Sequence changes in an antibody Fv directed at the protease Prp

The target was the ribosomal processing cysteine protease Prp from Erysipelothrix sp.

Target sequence: MVKVEVNQNKNRIVSIHISGHAYSADPGFDLVCAAVSSIGVGTLNALDELAHDDYDLVLIESDDPVIEIKEKNSNSVGNIVLETMLIQLKTLQESHPEHITIHTRR

Starting antibody Fv, with each chain numbered sequentially: VH: EVQLQESGPSLVKPSQTLSLTCSVTGDSIRSSSWSWIRKFPGNKLEYMGYIRIDGNTNYHPSLKSRISITRDTSKNQHYLQLSSVTTEDTATYYCANSYGRYWGEGTLVTVSA VL: DIVLTQSPATLSVTPGDSVSLSCRASQSVGSSLHWYQQKSHESPRLLIKYANQLESGIPSRFSGSGSGTDFTLSINSVETEDFGMYFCQQHLSTPWTFGGGTKLEIK

Computed backbone of the complex, before any changes:
């Protein structure tokens, strides 16, 4: 099960944490893991290019993979990038509810 | 503060491999993408390539068969290797972060017999 | 490759003058155009990113404008520390390329 933890402050995303996207040899789940990794790594690279100074960016590539983004400073471009990431993850969850969960904390 | 410092030989013979190290202090190389740029005699700048957060690389097409950019996150260093050098590779070599805010001091590498 | 053509090659001015440096791209780069300063024996310094965004720590006398193929770096009231080389760089399409530079020198 891929787990997405979202922290918000007054409708602004301040962090996203993704875990559990390790391949398991289940083709349905592995497809979701590949999609999650693509969305997450793409977002890390976008924030690094467009808003580097305002985010802490973490990629752990292991048997227990992690993608983590934490806001350091308010950045309007970076916030749009994160909102886009969340929309993409929700889109994936709506198609594969058995493989990915999204928890939003306010 | 973020600081970058190039190190390596200042003189390389033709047909050898140029190897340079960029040492980074004040930030983790794991959290950004890193680039190599060179300045030829006559003030021409060339973006040689970069390595992204995920380890993917992009290289200038004219260098693709000869260039390698790698990193060691435990040493907080990234590296340039350029094989089969000629006198046309004589330049000042800079490491930088990929969006150009932080630059090393540059190191002159001369390729000469 | 996207070719960036900078003009003039050399610009001779007196401190206090206001100047404009041109960068023209061989095809549209949108707003993905950056400006650097490089003084003798120094590394390049980022001045303007994405055509018109002033980098943190850069004096407000520097500004950028343009989009697509035609870009301008403006320096309002040139100071003595501003003399040196100026390069534009496109960041839209790999390979990322630099212009040939404009030398700003004292008249």
């Amino acid at each position: 099960m891929v787990k997405v933890e979202v922290n918000q402050n007054k409708n602004r995303i301040v962090s996203i944490h993704i875990s559990g996207h390790a391949y398991s040899a289940d083709p349905g789940f592995d497809l979701v893991c590949a999609a999650v990794s693509s969305i997450g790594v793409g977002t890390l690279n976008a924030l690094d290019e467009l808003a580097h100074d305002d985010y802490d960016l973490v990629l752990i590539e292991s048997d227990d993979p992690v993608i983590e983004i934490k806001e350091k400073n308010s950045n309007s471009v970076g916030n749009i990038v994160l909102e886009t990431m969340l929309i993409q993850l929700k889109t994936l969850q709506e198609s594969h509810p058995e493989h990915i969960t999204i928890h939003t904390r306010r | 503060e973020v600081q970058l410092q190039e190190s390596g030989p200042s003189l390389v013979k033709p047909s050898q491999t140029l190897s340079l190290t960029c040492s980074v202090t004040g930030d983790s190389i794991r959290s950004s993408s890193w680039s190599w740029i060179r300045k030829f005699p006559g003030n021409k700048l060339e973006y040689m390539g970069y390595i992204r957060i995920d380890g993917n690389t992009n290289y200038h097409p004219s260098l693709k068969s000869r260039i390698s950019i790698t990193r060691d996150t435990s040493k907080n260093q990234h590296y340039l290797q350029l094989s089969s050098v000629t006198t046309e590779d004589t330049a000042t070599y800079y490491c930088a972060n990929s969006y150009g805010r932080y630059w090393g001091e540059g190191t002159l590498v001369t390729v000469s017999a | 490759d996207i070719v960036l053509t900078q003009s003039p090659a050399t610009l001779s001015v007196t401190p206090g003058d206001s100047v404009s440096l041109s960068c023209r791209a061989s095809q549209s780069v949108g707003s993905s155009l950056h400006w650097y300063q490089q003084k003798s024996h120094e590394s390049p310094r980022l001045l303007i990113k994405y055509a018109n965004q002033l980098e943190s720590g850069i004096p407000s006398r520097f500004s950028g404008s343009g989009s697509g193929t035609d870009f301008t770096l403006s320096i309002n009231s040139v100071e003595t520390e501003d003399f040196g080389m100026y390069f534009c760089q496109q960041h839209l399409s790999t390979p990322w390329t630099f212009g040939g530079g404009t030398k700003l020198e004292i008249k």

All structures and binding outcomes described here were predicted from models of the antibody bound to Prp, and none was measured.

(1) The first variant carried heavy-chain Arg30Leu + Ser31Glu + Ser33Gly. Arg30 had no lasting contact with the target, Ser31 grazed Prp Asp48, His52 and Leu57, and Ser33 was hydrogen-bonded to Prp Asp48 through both backbone and side chain. The variant was predicted to bind far worse than the starting sequence, which remained the parent. No reliable binding mode emerged. A glutamate near Prp Asp48 may have been repelled, but the three changes could not be separated.

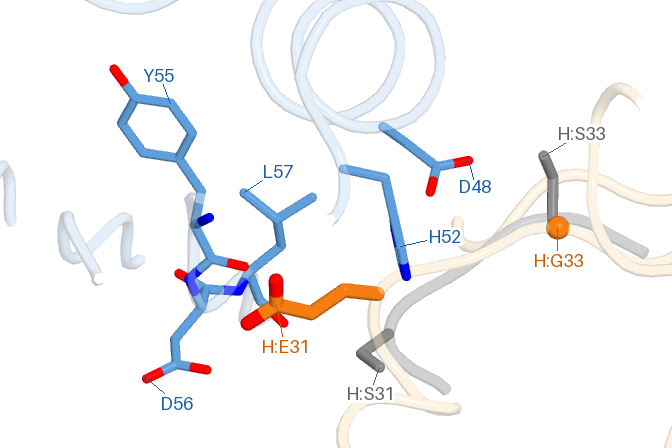
Heavy-chain Ser31Glu + Ser33Gly overlaid on the parent pose near Prp Asp48, His52 and Leu57, with old side chains in gray, new ones in orange and target residues in blue. Throughout, dashed lines are the polar contacts of just the one model drawn; the text counts only contacts that most of the models share.

(2) Heavy-chain Arg52Val replaced a CDR-H2 arginine that rested against Prp Asn45. Computed binding fell sharply, and the antibody could not be placed with confidence. Valine was probably too short to preserve the contact, and it removed a positive charge facing an acidic part of the target.

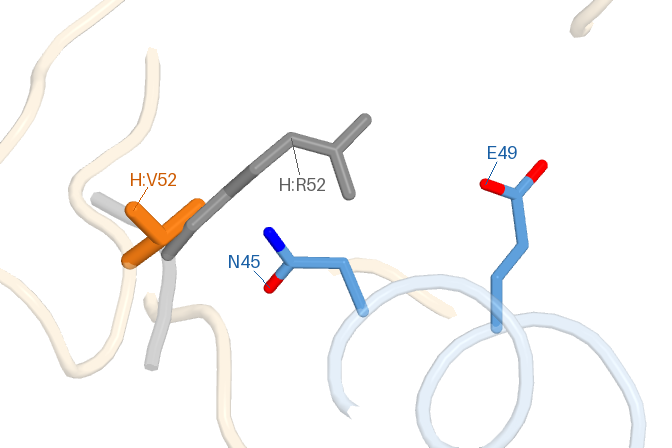
Heavy-chain Arg52Val overlaid on the parent pose, with Prp Asn45 and Glu49.

(3) Heavy-chain Ser31Trp altered the CDR-H1 serine that lightly contacted Prp Asp48, His52 and Leu57. This variant greatly underperformed the parent sequence in silico and gave no dependable complex. Although the serine made little contact, its site may have lacked room for an indole ring.

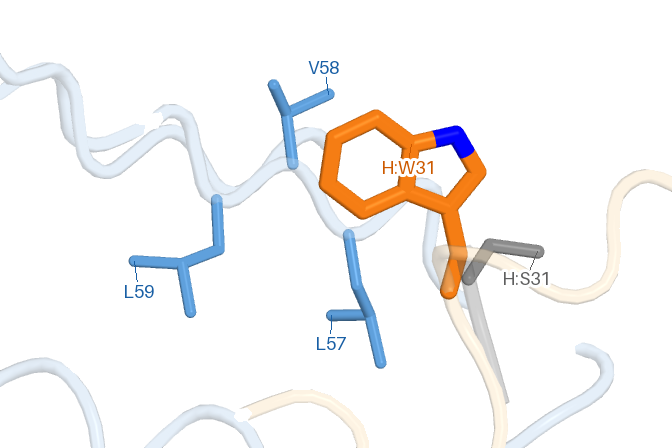
Heavy-chain Ser31Trp overlaid on the parent pose, with Prp Leu57, Val58 and Leu59.

(4) Heavy-chain Ser32Glu + Ser33Thr + Ile53Tyr changed two serines hydrogen-bonded to Prp Asp48 and an isoleucine nestled against Prp Leu44, Asp48 and Leu59. Predicted binding was far worse, and the new contacts were unresolved. Charge repulsion between the glutamate and Prp Asp48 was plausible, as was crowding by the threonine or tyrosine, but no single change could be blamed.

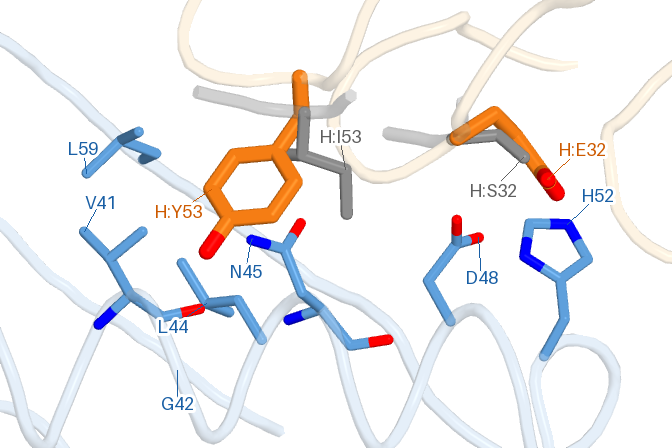
Heavy-chain Ser32Glu + Ile53Tyr overlaid on the parent pose near Prp Leu44, Asp48, His52 and Leu59.

(5) Heavy-chain Ser31Asn exchanged the serine lying at the margin of Prp Asp48, His52 and Leu57. Computed binding was essentially unchanged, and the parent sequence was kept. Asparagine made the same faint contacts, suggesting that this position accepted a modest, neutral side chain without profiting from it.

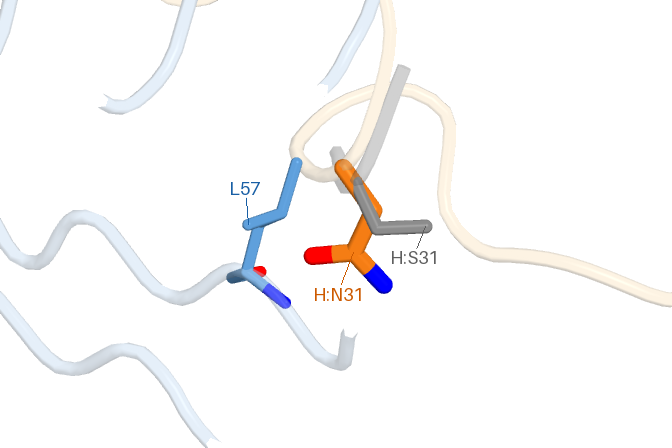
Heavy-chain Ser31Asn beside Prp Leu57.

(6) Heavy-chain Ser33Asn replaced the serine whose backbone and hydroxyl both engaged Prp Asp48. The variant was predicted to bind far worse and had no well-defined position on the target. Since asparagine can also form hydrogen bonds, its greater size or different geometry was the likelier problem where CDR-H1 approached Prp so closely.

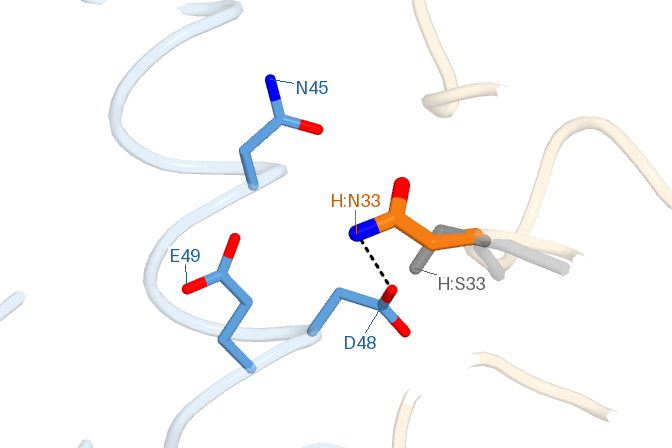
Heavy-chain Ser33Asn with Prp Asn45, Asp48 and Glu49.

(7) Heavy-chain Ile29Val shortened a CDR-H1 side chain that made no consistent contact with Prp. The variant outperformed the parent sequence in silico, and the change was carried forward. Valine made no consistent contact either, so direct interactions did not explain the gain. This position often faces into the antibody, and a smaller residue may have let the loop settle differently.

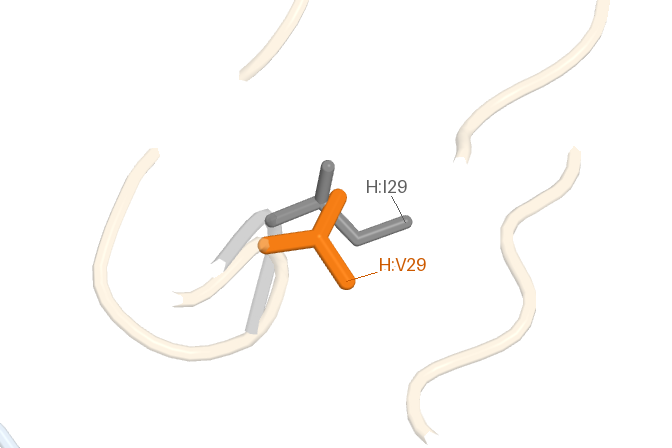
Heavy-chain Ile29Val, with no Prp residue near enough to be drawn.

(8) Heavy-chain Ser33Arg + Tyr99Lys was made in the new parent sequence, where Ser33 still bonded to Prp Asp48 and Tyr99 of CDR-H3 lay against Prp Asp48 and Glu49. Computed binding dropped steeply, with no credible arrangement of the complex. Adding positive charge opposite these acids was evidently insufficient. The arginine may have been too large, or the aromatic surface of the tyrosine may have been needed.

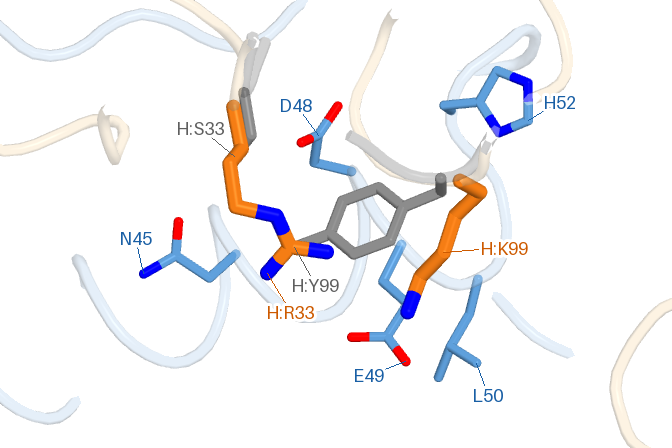
Heavy-chain Ser33Arg + Tyr99Lys overlaid on the parent pose near Prp Asn45, Asp48, Glu49 and His52.

(9) Heavy-chain Ile53Thr + Tyr99His affected two packing residues. The isoleucine contacted Prp Leu44, Asp48, Leu57 and Leu59, and the tyrosine contacted Prp Asp48 and Glu49. In silico, the variant underperformed by a wide margin, and its placement was uncertain. Both replacements were smaller and more polar, so reduced nonpolar contact at either site could have been responsible.

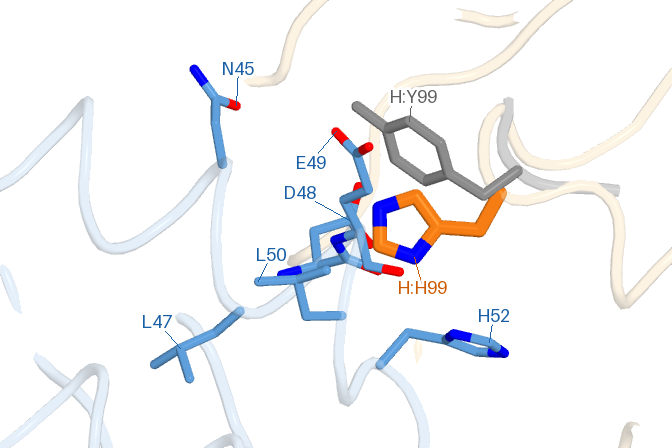
Heavy-chain Tyr99His overlaid on the parent pose near Prp Asp48, Glu49 and His52.

(10) Heavy-chain Tyr99Glu + light-chain His91Gly removed two rings that leaned on Prp Glu49, with the tyrosine also reaching Prp Asp48. Binding was predicted to be far worse, and no trustworthy contacts could be assigned. A new carboxylate beside these target acids was probably unfavorable, although loss of packing by either ring may also have contributed.

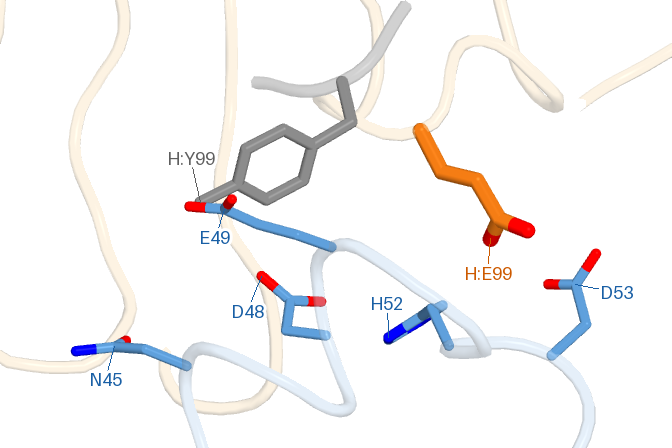
Heavy-chain Tyr99Glu with Prp Asp48, Glu49, His52 and Asp53.

(11) Heavy-chain Ser32Asn + Ser33Ile enlarged the adjacent serines that hydrogen-bonded to Prp Asp48. Computed binding went down sharply, and the model yielded no convincing complex. The larger side chains, including a branched hydrocarbon with no hydrogen-bonding group, may have held the loop away from the target carboxylate.

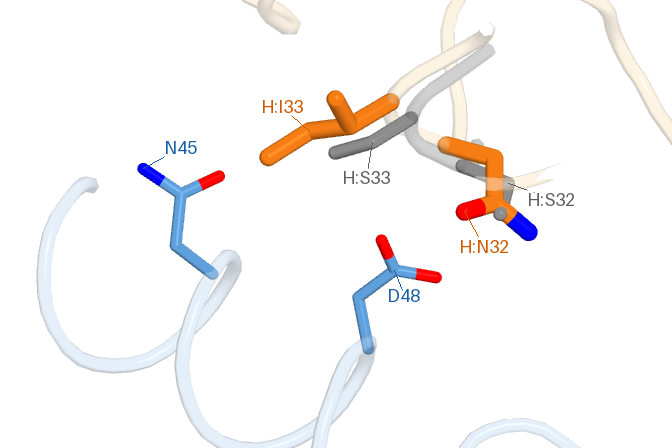
Heavy-chain Ser32Asn + Ser33Ile overlaid on the parent pose, with Prp Asn45 and Asp48.

(12) Heavy-chain Ser33Gly + Asp54Asn changed a serine bonded to Prp Asp48 and a CDR-H2 aspartate resting on Prp Val41. The variant was predicted to bind better and became the parent sequence. Gly33 kept the backbone hydrogen bond to Prp Asp48, while Asn54 stayed against Prp Val41 and added a hydrogen bond to Prp Asn45. Elsewhere, heavy-chain Ile53 gained a backbone hydrogen bond to Prp Asn45, and heavy-chain Ser98 gained a hydrogen bond to Prp Asp48. Glycine may have permitted a closer fit, while the amide supplied a donor and removed a negative charge. Neither change was tested alone, but the result suggested that Ser33Gly had not by itself caused the loss in variant 1.

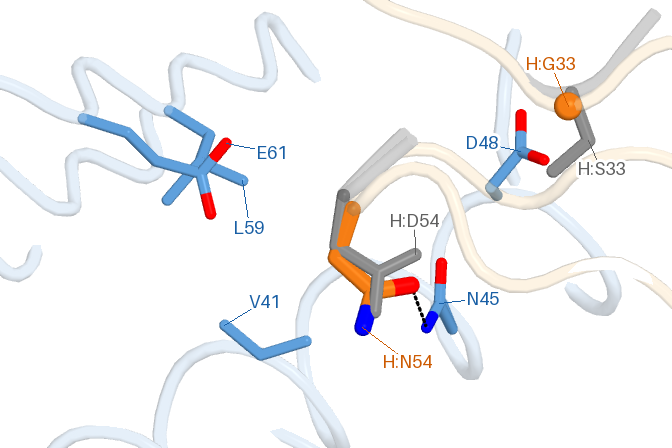
Heavy-chain Ser33Gly + Asp54Asn with Prp Val41, Asn45 and Asp48.

(13) Heavy-chain Asn54Val replaced the asparagine that contacted Prp Val41 and hydrogen-bonded to Prp Asn45. A large fall in computed binding followed. Valine lay against Prp Val41 and Leu59, but its side chain could not form the hydrogen bond. The added hydrophobic contact apparently did not compensate, which pointed to a specific role for the amide.

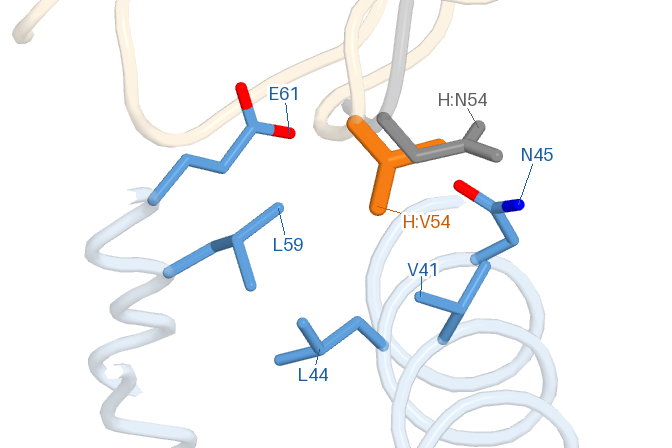
Heavy-chain Asn54Val with Prp Val41, Asn45 and Leu59.

(14) Heavy-chain Gly33Tyr + Arg52Met altered the glycine whose backbone bonded to Prp Asp48, together with the arginine that lay along Prp Asn45 and, in this parent sequence, formed a salt bridge with Prp Glu49. The variant strongly underperformed in silico and lacked a reliable binding mode. Methionine could not supply the salt bridge, and tyrosine probably crowded the space left by glycine. Either effect might have sufficed.

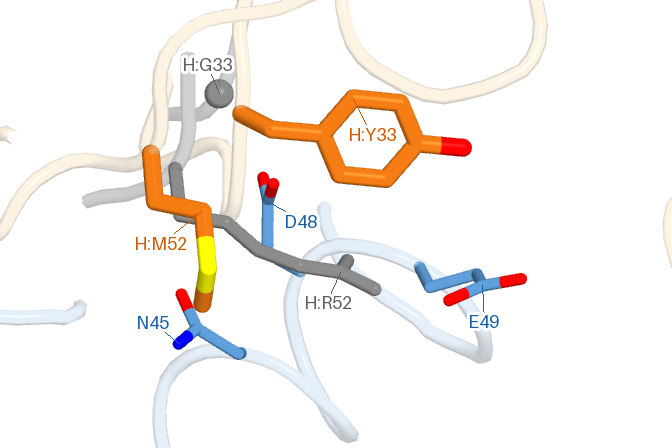
Heavy-chain Gly33Tyr + Arg52Met overlaid on the parent pose, with Prp Asn45, Asp48 and Glu49.

(15) Heavy-chain Asp27His + heavy-chain Asn54Leu + light-chain Tyr50Trp changed residues hydrogen-bonded to Prp His52, Asn45 and Glu49, respectively. The asparagine also touched Prp Val41, and the tyrosine touched Prp Leu50. Predicted binding was far worse, and the geometry of the complex remained uncertain. The result was consistent with a need for polarity at heavy-chain position 54, as in variant 13, though the other changes may also have disrupted hydrogen bonds.

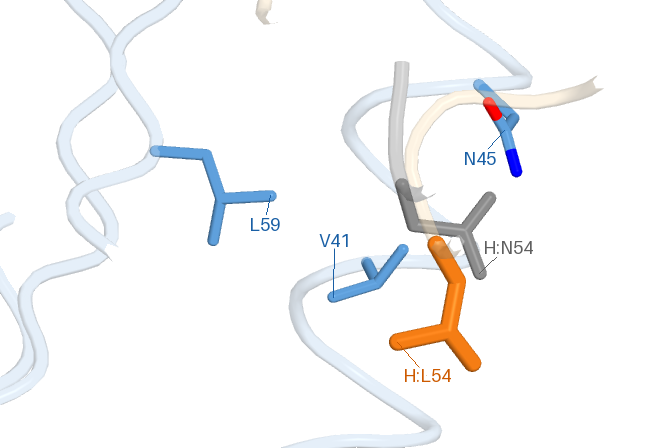
Heavy-chain Asn54Leu with Prp Val41, Asn45 and Leu59.

(16) Heavy-chain Arg30Lys + heavy-chain Ser32Ala + light-chain Trp96Tyr changed a serine hydrogen-bonded to Prp Asp48 and two residues without persistent target contacts. Computed binding went up, and all three changes entered the parent sequence. Lys30 brushed Prp Leu59, Ala32 lightly contacted Prp Asp48 and His52, and Tyr96 made no lasting contact. The serine's hydrogen bond was gone, and light-chain His91 lost its hydrogen bond and packing with Prp Glu49. The contacts therefore did not account for the improvement, which could not be assigned to any one change.

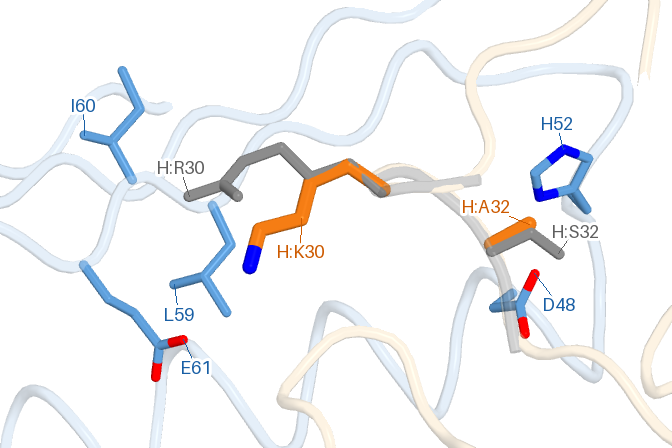
Heavy-chain Arg30Lys + Ser32Ala with Prp Asp48, His52 and Leu59.

(17) Heavy-chain Ala32His replaced the alanine that just reached Prp Asp48 and His52. The variant was predicted to bind worse and was not retained. The new histidine pressed against Prp His52 and hydrogen-bonded to it, but heavy-chain Asp27 lost its own bond to that residue. The larger side chain seemed to have displaced an interaction worth more than the one it created.

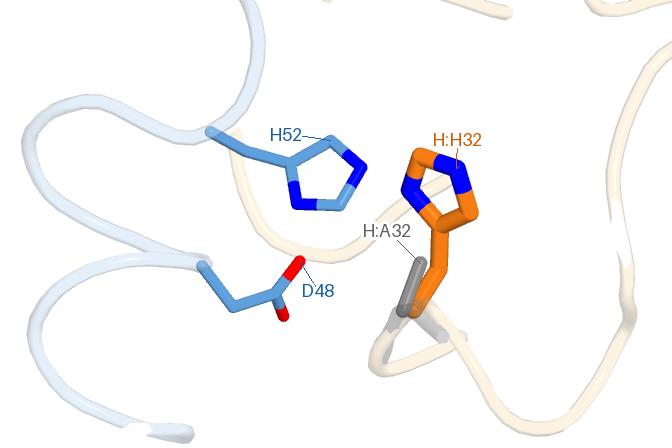
Heavy-chain Ala32His with Prp Asp48 and His52.

The best design overall was variant 16, which combined heavy-chain Ile29Val + Arg30Lys + Ser32Ala + Ser33Gly + Asp54Asn with light-chain Trp96Tyr. It was predicted to bind far better than the starting antibody, and its interface was modeled with moderate confidence.

Final sequence: VH: EVQLQESGPSLVKPSQTLSLTCSVTGDSVKSAGWSWIRKFPGNKLEYMGYIRINGNTNYHPSLKSRISITRDTSKNQHYLQLSSVTTEDTATYYCANSYGRYWGEGTLVTVSA VL: DIVLTQSPATLSVTPGDSVSLSCRASQSVGSSLHWYQQKSHESPRLLIKYANQLESGIPSRFSGSGSGTDFTLSINSVETEDFGMYFCQQHLSTPYTFGGGTKLEIK

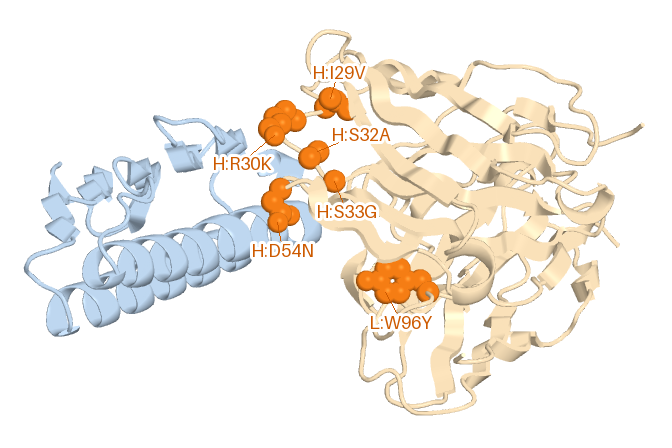
The whole final complex, with Prp in pale blue, the antibody in pale orange and side chains that differ from the start as orange spheres.

Taken together, the predictions favored an interface carried mainly by the heavy chain, set against the helical Prp surface from Val41 to Asp53 and the neighboring strand. In CDR-H2, heavy-chain Ile53 supplied an aliphatic side chain for Prp Leu44, Leu57 and Leu59. On either side of it, the preferred residues were the long, positive heavy-chain Arg52, which reached Prp Asn45 and Glu49, and the neutral amide of heavy-chain Asn54, which bonded to Prp Asn45. Prp Asp48 was held by the backbone of heavy-chain Gly33 and by heavy-chain Ser98, and small residues fared best at heavy-chain positions 32 and 33. Behind the contacts, valine was favored over isoleucine at heavy-chain position 29.

Tyrosines completed much of the modeled interface. Heavy-chain Tyr99 met Prp Glu49, His52 and Asp53, heavy-chain Tyr102 bonded to Prp Asp53, and light-chain Tyr50 covered Prp Leu50, while heavy-chain Asp27 added a hydrogen bond to Prp His52. The case for keeping these residues was less direct, since none was changed alone. The predictions argued against bulky side chains at heavy-chain positions 31 to 33 and against aliphatic replacements at heavy-chain positions 52 and 54. On the evidence of combined changes only, they also disfavored new glutamates near Prp Asp48 and Glu49.